Recognition of a HicB antitoxin by a nanobody

A protein surface rich in glycine offers few side chains to grip and leaves much of its backbone within reach. The site studied here, on a type II toxin-antitoxin system HicB family antitoxin from Alphaproteobacteria, combined such strands and loops with nonpolar side chains and several carboxylates. The chemical problem was to cover this mixed surface while repaying the cost of stripping water from its polar groups.

The target sequence was: MACNERQALMSYIALIDGAPGGYGVSFPDLPGCVAMGDTLDEATKGAIESLREWVEETEAMGREIPAPRPVDQIVQDDEVREALSEGAILHSVVLIRNMGRKVKANMTLDSGVLAALDATADRLGTNRSSLVERMAQDHLAEYA

The starting nanobody was: EVQLVESGGGLVQAGGSLRLSCVASGINADTRYMAWYRQPPGNERDWVATIIFRIKDYADSVKGRFTVSRDNAKNTLYLQMNSLEPEDTATYYCWDLRRKIWGQGTLVTVSS

The two are predicted to dock like this:
Amino acid sequence: MACNERQALMSYIALIDGAPGGYGVSFPDLPGCVAMGDTLDEATKGAIESLREWVEETEAMGREIPAPRPVDQIVQDDEVREALSEGAILHSVVLIRNMGRKVKANMTLDSGVLAALDATADRLGTNRSSLVERMAQDHLAEYA
Amino acid sequence: EVQLVESGGGLVQAGGSLRLSCVASGINADTRYMAWYRQPPGNERDWVATIIFRIKDYADSVKGRFTVSRDNAKNTLYLQMNSLEPEDTATYYCWDLRRKIWGQGTLVTVSS
């Protein structure tokens, strides 16, 4: 059976800093893994992509992926403490491994919830499936 | 349109220090999302340091010895390299993370 399901629920702490005109993201546990965006939402979405790509590239090079540290340990790093003192924030980003294939999933949802999902997807110029995937990527760390 | 020019490389004795500069030019030059890489002779480019706004991050091999910084008024990125070792010999490049452009590189040679 799939041995990667454990890893799909791993979360890494990111540092986010921003000023008018943009946001940047760095991962203390993942040297050189960064993302950016014009808005916080764009930067967070970019961080999900960058985390996945960093992990894939590191594994392709035959290197082990650093285990995520808890926040209590991360805030002890000198660079992290400096960034936080200057206004950076912490954000948890879930590592979800792409398997390279879409599969169908059937769900039964409250009709009002489903209508709200579809209305939101339409407003954002996307579709139900893509919105659900983005919501999962953005929020699964909250349920870890 | 945007160009990056590194400078400050040269020959230095082991244990010495060197400060590299990367000047960004062009109408839309922006040094808020920058990194330093280095390419040792005969090897691939290796990541050295990143500076994104006020967040700084370093490769383990240079942590504690190298410091990245920025002067916004001059659109200039700096890499202060202290306690240099022969293994630090490389061509150093700055990298614009947003625009995905490289500078031309500046050679650093550390002799024993």

Residues are numbered sequentially along each chain, without an antibody numbering scheme. All structures and outcomes were computed, and none was measured.

In the starting model, the nanobody's CDR2 lay against the target's strands and reached a neighboring helix. Y33 of CDR1 touched target Y23 and M36, L97 and R98 of CDR3 also met M36, and framework W47 rested on target P31 and G32. Each candidate was compared with the parent sequence, meaning the best design up to that point.

After F53A in CDR2, predicted binding remained comparable. The binder's phenylalanine had covered target D17, G18, G22, Y23 and G24, whereas alanine reached only D17. Binder Y33 picked up the contact with G22, and R98 left M36. The ring therefore appeared dispensable despite its broad footprint, but the parent sequence was kept.

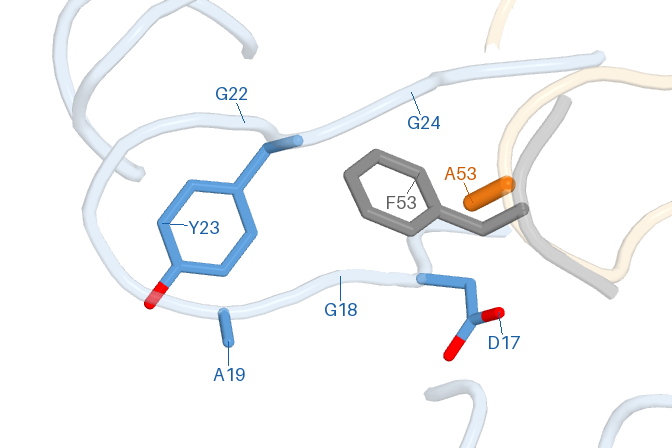
F53A near target D17, G18 and G22 to G24, with the old side chain gray, the new one orange and target residues blue. The close-ups each come from a single predicted structure, whose polar contacts are dashed; the description keeps to bonds found in a majority of the models.

In the I55K candidate, also a CDR2 mutation, the modelled association was weaker than in the parent sequence. Isoleucine had rested on the target strand at L15, I16 and D17. Lysine instead touched target S26 and formed a salt bridge with E79, while binder R54 lost its backbone hydrogen bond to D17. An ion pair was apparently poor compensation for nonpolar contact with the strand.

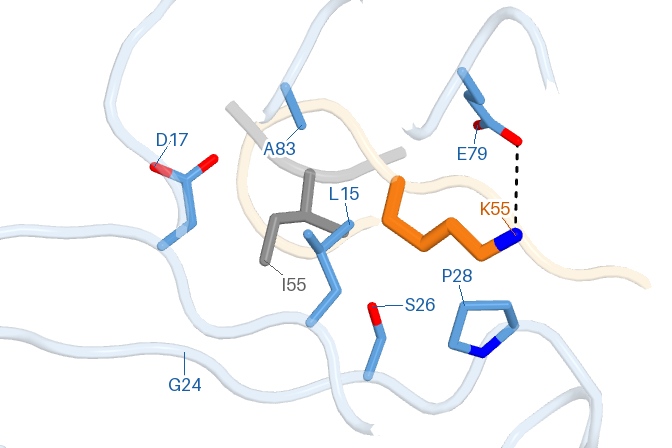
I55K with target L15, D17, S26 and E79.

R54L, set against the parent sequence, was predicted to be far weaker. This CDR2 arginine had formed a salt bridge and a backbone hydrogen bond with target D17, and had both touched E86 and hydrogen-bonded to its backbone. With leucine, no reliable complex could be modelled. The loss of a charged hydrogen-bond donor between two acidic residues was a plausible cause.

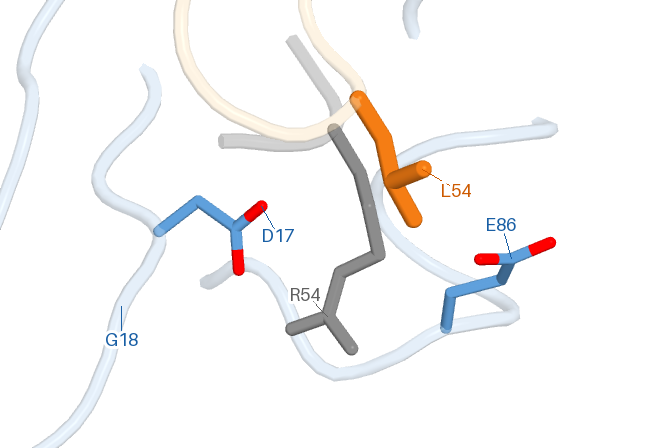
R54L with target D17, G18 and E86.

The next mutation was Y33N in CDR1, and expected affinity worsened greatly. Tyrosine had lain against target Y23 and M36 while hydrogen-bonding to the backbone of Y23. The asparagine candidate could not be placed with confidence. Its short amide probably lacked both the reach and the nonpolar surface of the phenol ring.

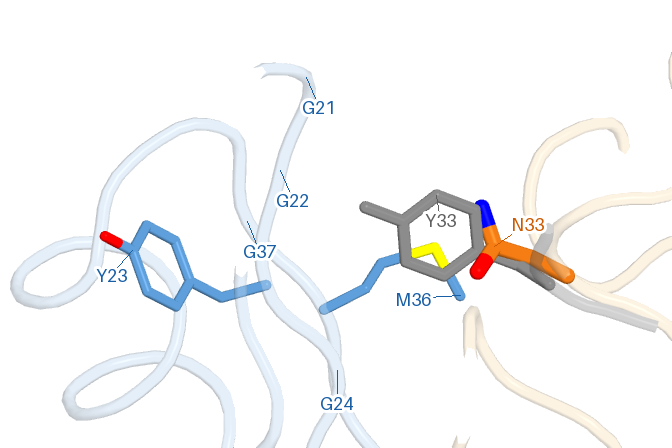
Y33N with target G22, Y23, G24 and M36.

After I52H in CDR2, the nanobody was predicted to bind much more loosely. Isoleucine had contacted target G24 and V34, a nonpolar patch on the strands, and histidine yielded no dependable binding geometry. A flat, polar imidazole may have suited that patch in neither shape nor chemistry.

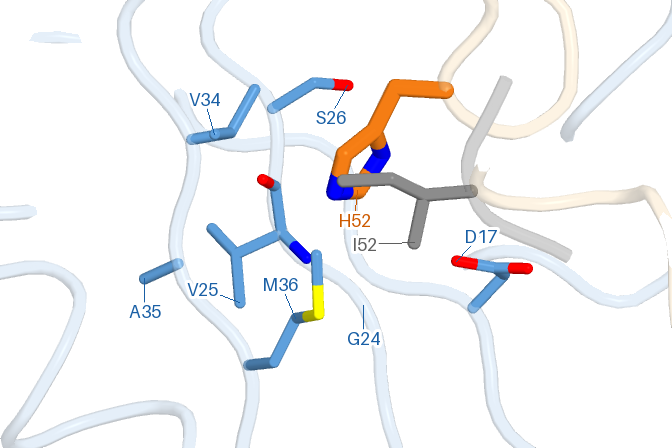
I52H with target G24, V25, S26 and V34.

Predicted binding deteriorated after D57E, which lengthened an acidic CDR2 side chain by a methylene group. Aspartate and glutamate alike only grazed target S26, F27, L30, P31 and G32. The contacts did not explain the loss, and the parent sequence again stood.

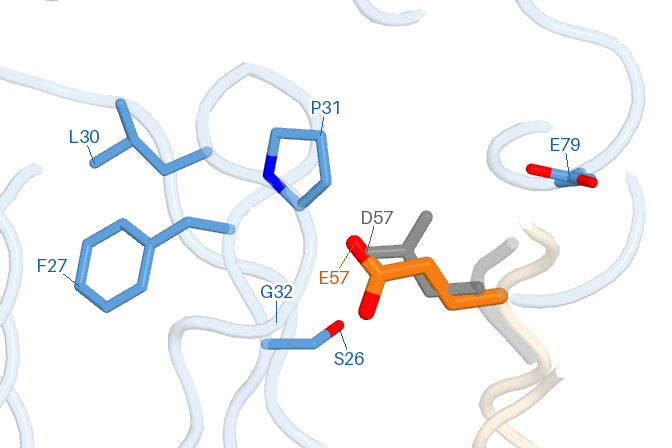
D57E with target S26, F27 and L30 to G32.

With I52L, the computed interaction was stronger than in the parent sequence. Leucine kept the contacts with target G24 and V34 and added V25, although binder F53 lost touch with G24. Moving the branch point one carbon outward probably let the same nonpolar volume fit the strands better. This candidate became the parent sequence.

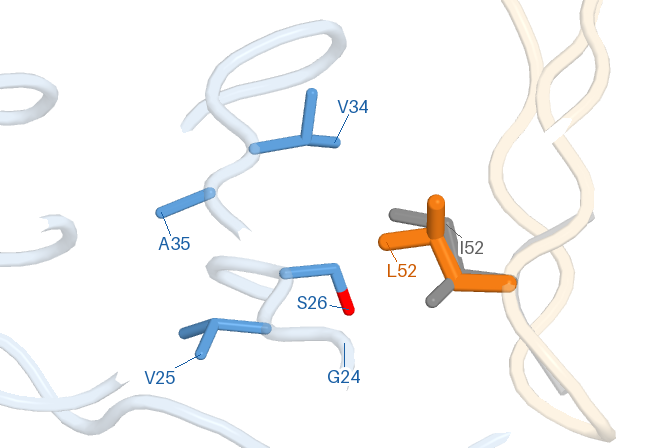
I52L with target G24, V25 and V34.

Relative to that parent, R54W was far weaker in the prediction. Tryptophan still touched target D17 and E86 and kept the backbone hydrogen bond to D17, but it lost the salt bridge and the hydrogen bond to the E86 backbone. Binder F53 and L55's predecessor, I55, gained backbone hydrogen bonds to D17, while L52 left V34. Together with the leucine result, this suggested that position 54 depended on the polar chemistry of arginine, which bulk could not replace.

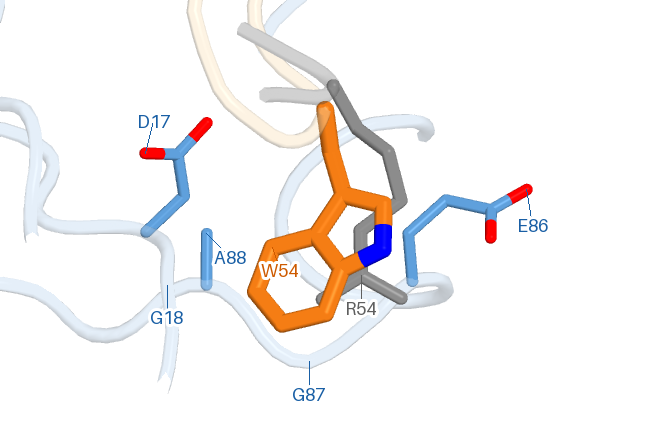
R54W with target D17, E86 and A88.

For L52M, predicted affinity worsened. Methionine touched the same target residues as leucine, G24, V25 and V34, and binder R54 even gained a salt bridge to E86. These contacts offered no explanation, although a flexible, unbranched side chain may cost more to hold in place.

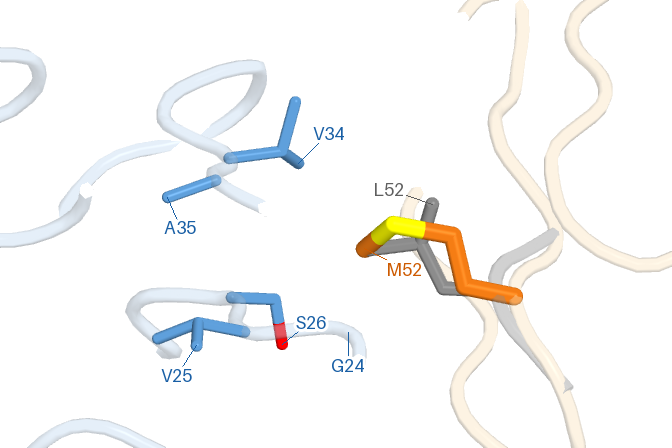
L52M with target G24, V25 and V34.

After I55L, the nanobody was expected to bind more tightly. Leucine preserved the contacts with target L15, I16 and D17 and also reached V25 on the neighboring strand. Where lysine had abandoned the nonpolar contact, leucine extended it, which probably accounted for the gain. The parent sequence now carried I52L+I55L.

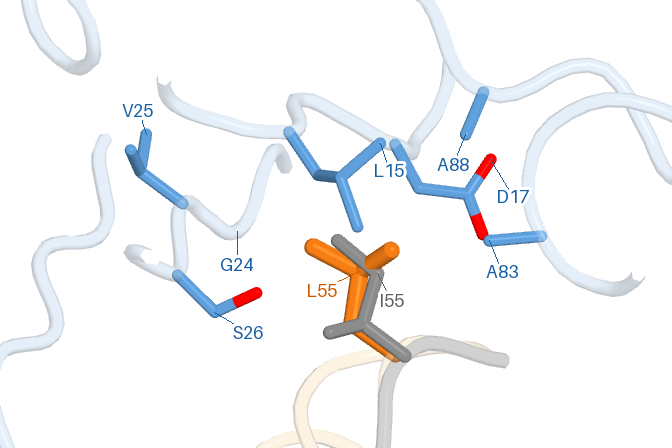
I55L with target L15, D17 and V25.

Modelled binding deteriorated sharply after L52N. Leucine had covered target G24, V25 and V34, whereas asparagine rested only on G24 and hydrogen-bonded to the backbones of V25 and A35. Binder L97 picked up V34, and L55 lost I16. The new hydrogen bonds presumably did not repay the desolvation of an amide and the loss of hydrocarbon contact.

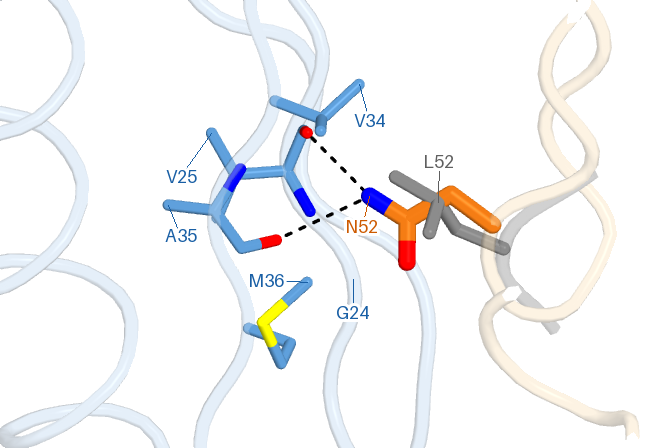
L52N with target G24, V25, V34 and A35.

The F53E candidate was predicted to hold the target more weakly than the parent sequence did. Phenylalanine, which by then contacted target D17 and G18, gave way to a glutamate that touched only G22. Binder L97 gained V34, but R98 lost a salt bridge to target D38 that was present in the parent. Repulsion from D17 may have turned the new carboxylate away.

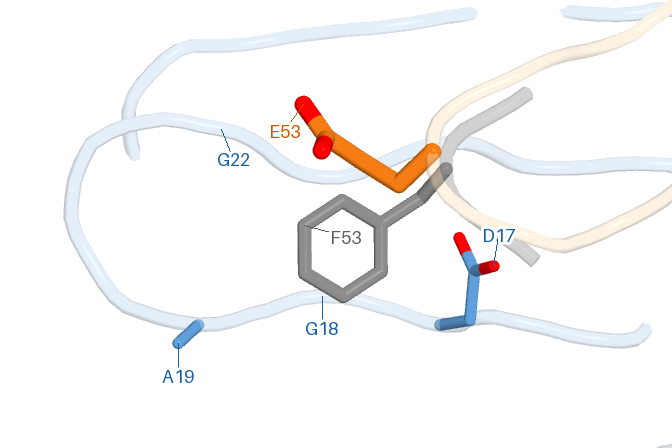
F53E with target D17, G18 and G22.

R54W, now set against the I52L+I55L parent, was computed to be far weaker. Tryptophan again kept its contacts with target D17 and E86 and the backbone bond to D17, but not the salt bridge or the bond to the E86 backbone. Binder Y33 also lost its contact and hydrogen bond with target Y23. New contacts of binder L52 with M36 and L55 with S26, and a salt bridge from binder K56 to target E82, did not compensate. The need for arginine thus appeared to persist in this background.

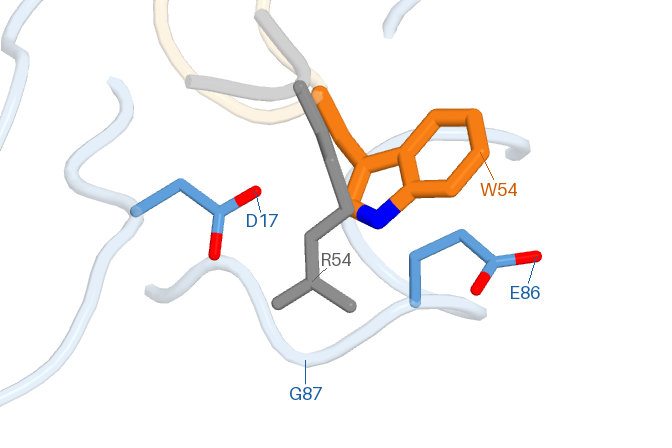
R54W with target D17, E86 and G87.

With F53V, predicted affinity improved. Valine touched target D17 and G18 just as phenylalanine had. Elsewhere, binder R32 of CDR1 gained a hydrogen bond to the backbone of target G21, and L52 lost G24. A compact nonpolar group may have kept the useful contact while allowing the neighboring loop to settle. The parent sequence became I52L+F53V+I55L.

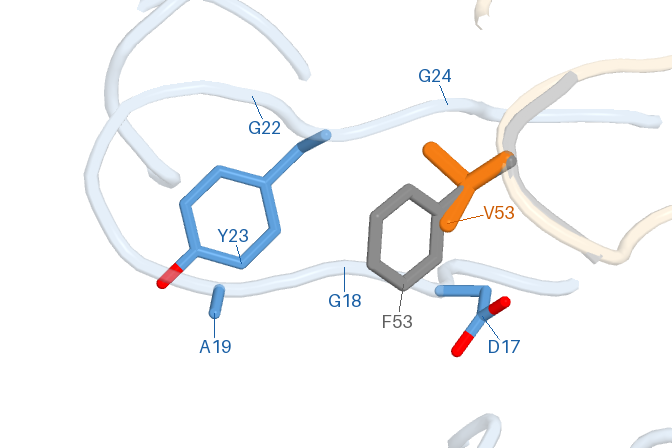
F53V with target D17, G18 and G22.

After R98A in CDR3, the nanobody was predicted to bind more loosely. Arginine had formed a salt bridge with target D38, whereas alanine only brushed M36. Binder L52 regained G24 and V25, so the missing ion pair was the likeliest source of the loss.

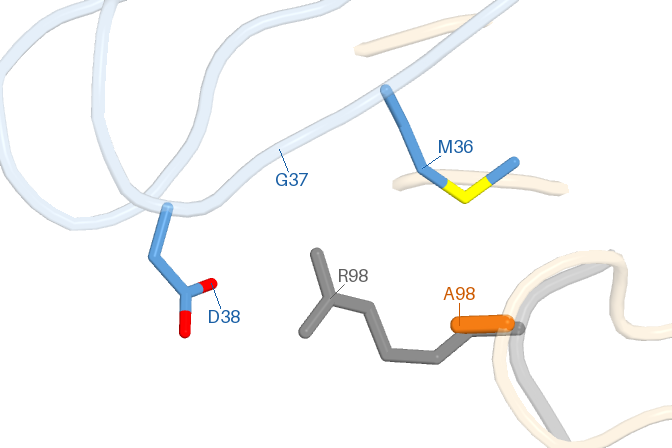
R98A with target M36, G37 and D38.

Computed binding deteriorated severely after L52Y. Leucine had rested on target V34 in the parent, and the tyrosine candidate gave no credible model of the complex. Like histidine before it, the ring was probably ill shaped for a space that favored a branched aliphatic group.

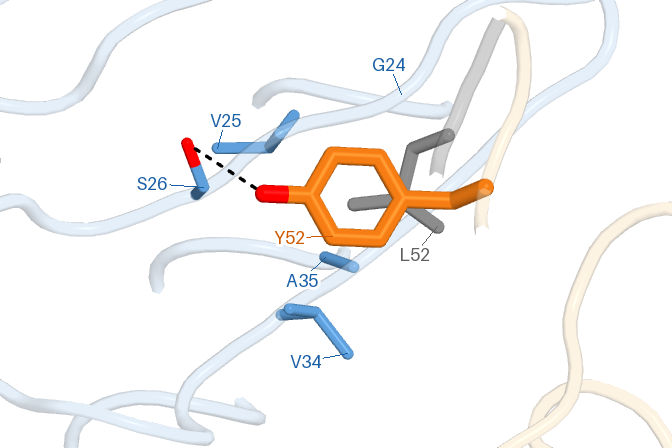
L52Y with target G24, V25 and V34.

In the V53R candidate, the predicted association was weaker than in the parent sequence. Valine had lain against target D17 and G18; arginine kept G18 and formed a salt bridge with D17. Binder T50 gained V34 and L52 gained G24 and V25, while L55 lost I16. Since D17 was already paired with R54 in the parent, a second cation may have added little. Neither charge had suited position 53.

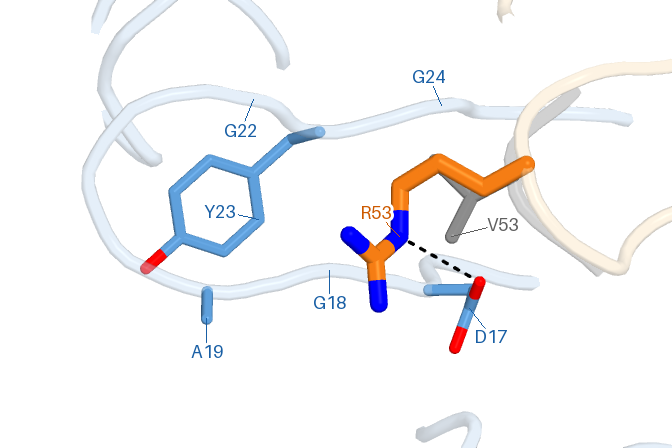
V53R with target D17, G18 and G22.

The best design overall was I52L+F53V+I55L, which gave a confidently modelled interface and was predicted to bind far better than the starting nanobody. Its sequence was: EVQLVESGGGLVQAGGSLRLSCVASGINADTRYMAWYRQPPGNERDWVATILVRLKDYADSVKGRFTVSRDNAKNTLYLQMNSLEPEDTATYYCWDLRRKIWGQGTLVTVSS

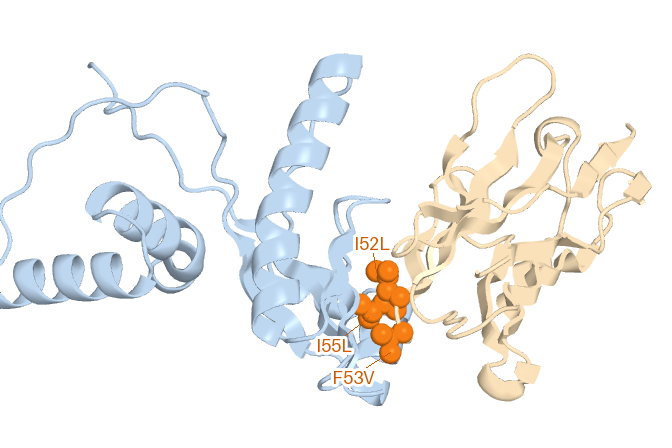
The final complex, with the target pale blue, the binder pale orange and the side chains that differ from the start shown as orange spheres.

For this target, the predictions favored branched aliphatic side chains in CDR2, flanked by specific polar contacts. Leucine was preferred at binder position 52, against target V34, and at 55, against L15, I16, D17 and V25. Position 53, over D17 and G18, did best with valine and needed no ring. Arginine was favored at 54, between target D17 and E86, and at 98, opposite D38, as was tyrosine at 33, against Y23 and M36. Aspartate was preferred to glutamate at 57, where it hydrogen-bonded to the backbone of target G32 in the final model. Binder R32, W47 and L97 also made contacts but were never varied.

The predictions disfavored rings, an amide or methionine at position 52, either charge at 53, lysine at 55, and replacement of Y33, R54 or R98 by the residues tried. New salt bridges and hydrogen bonds did not help when they came at the expense of a good nonpolar fit.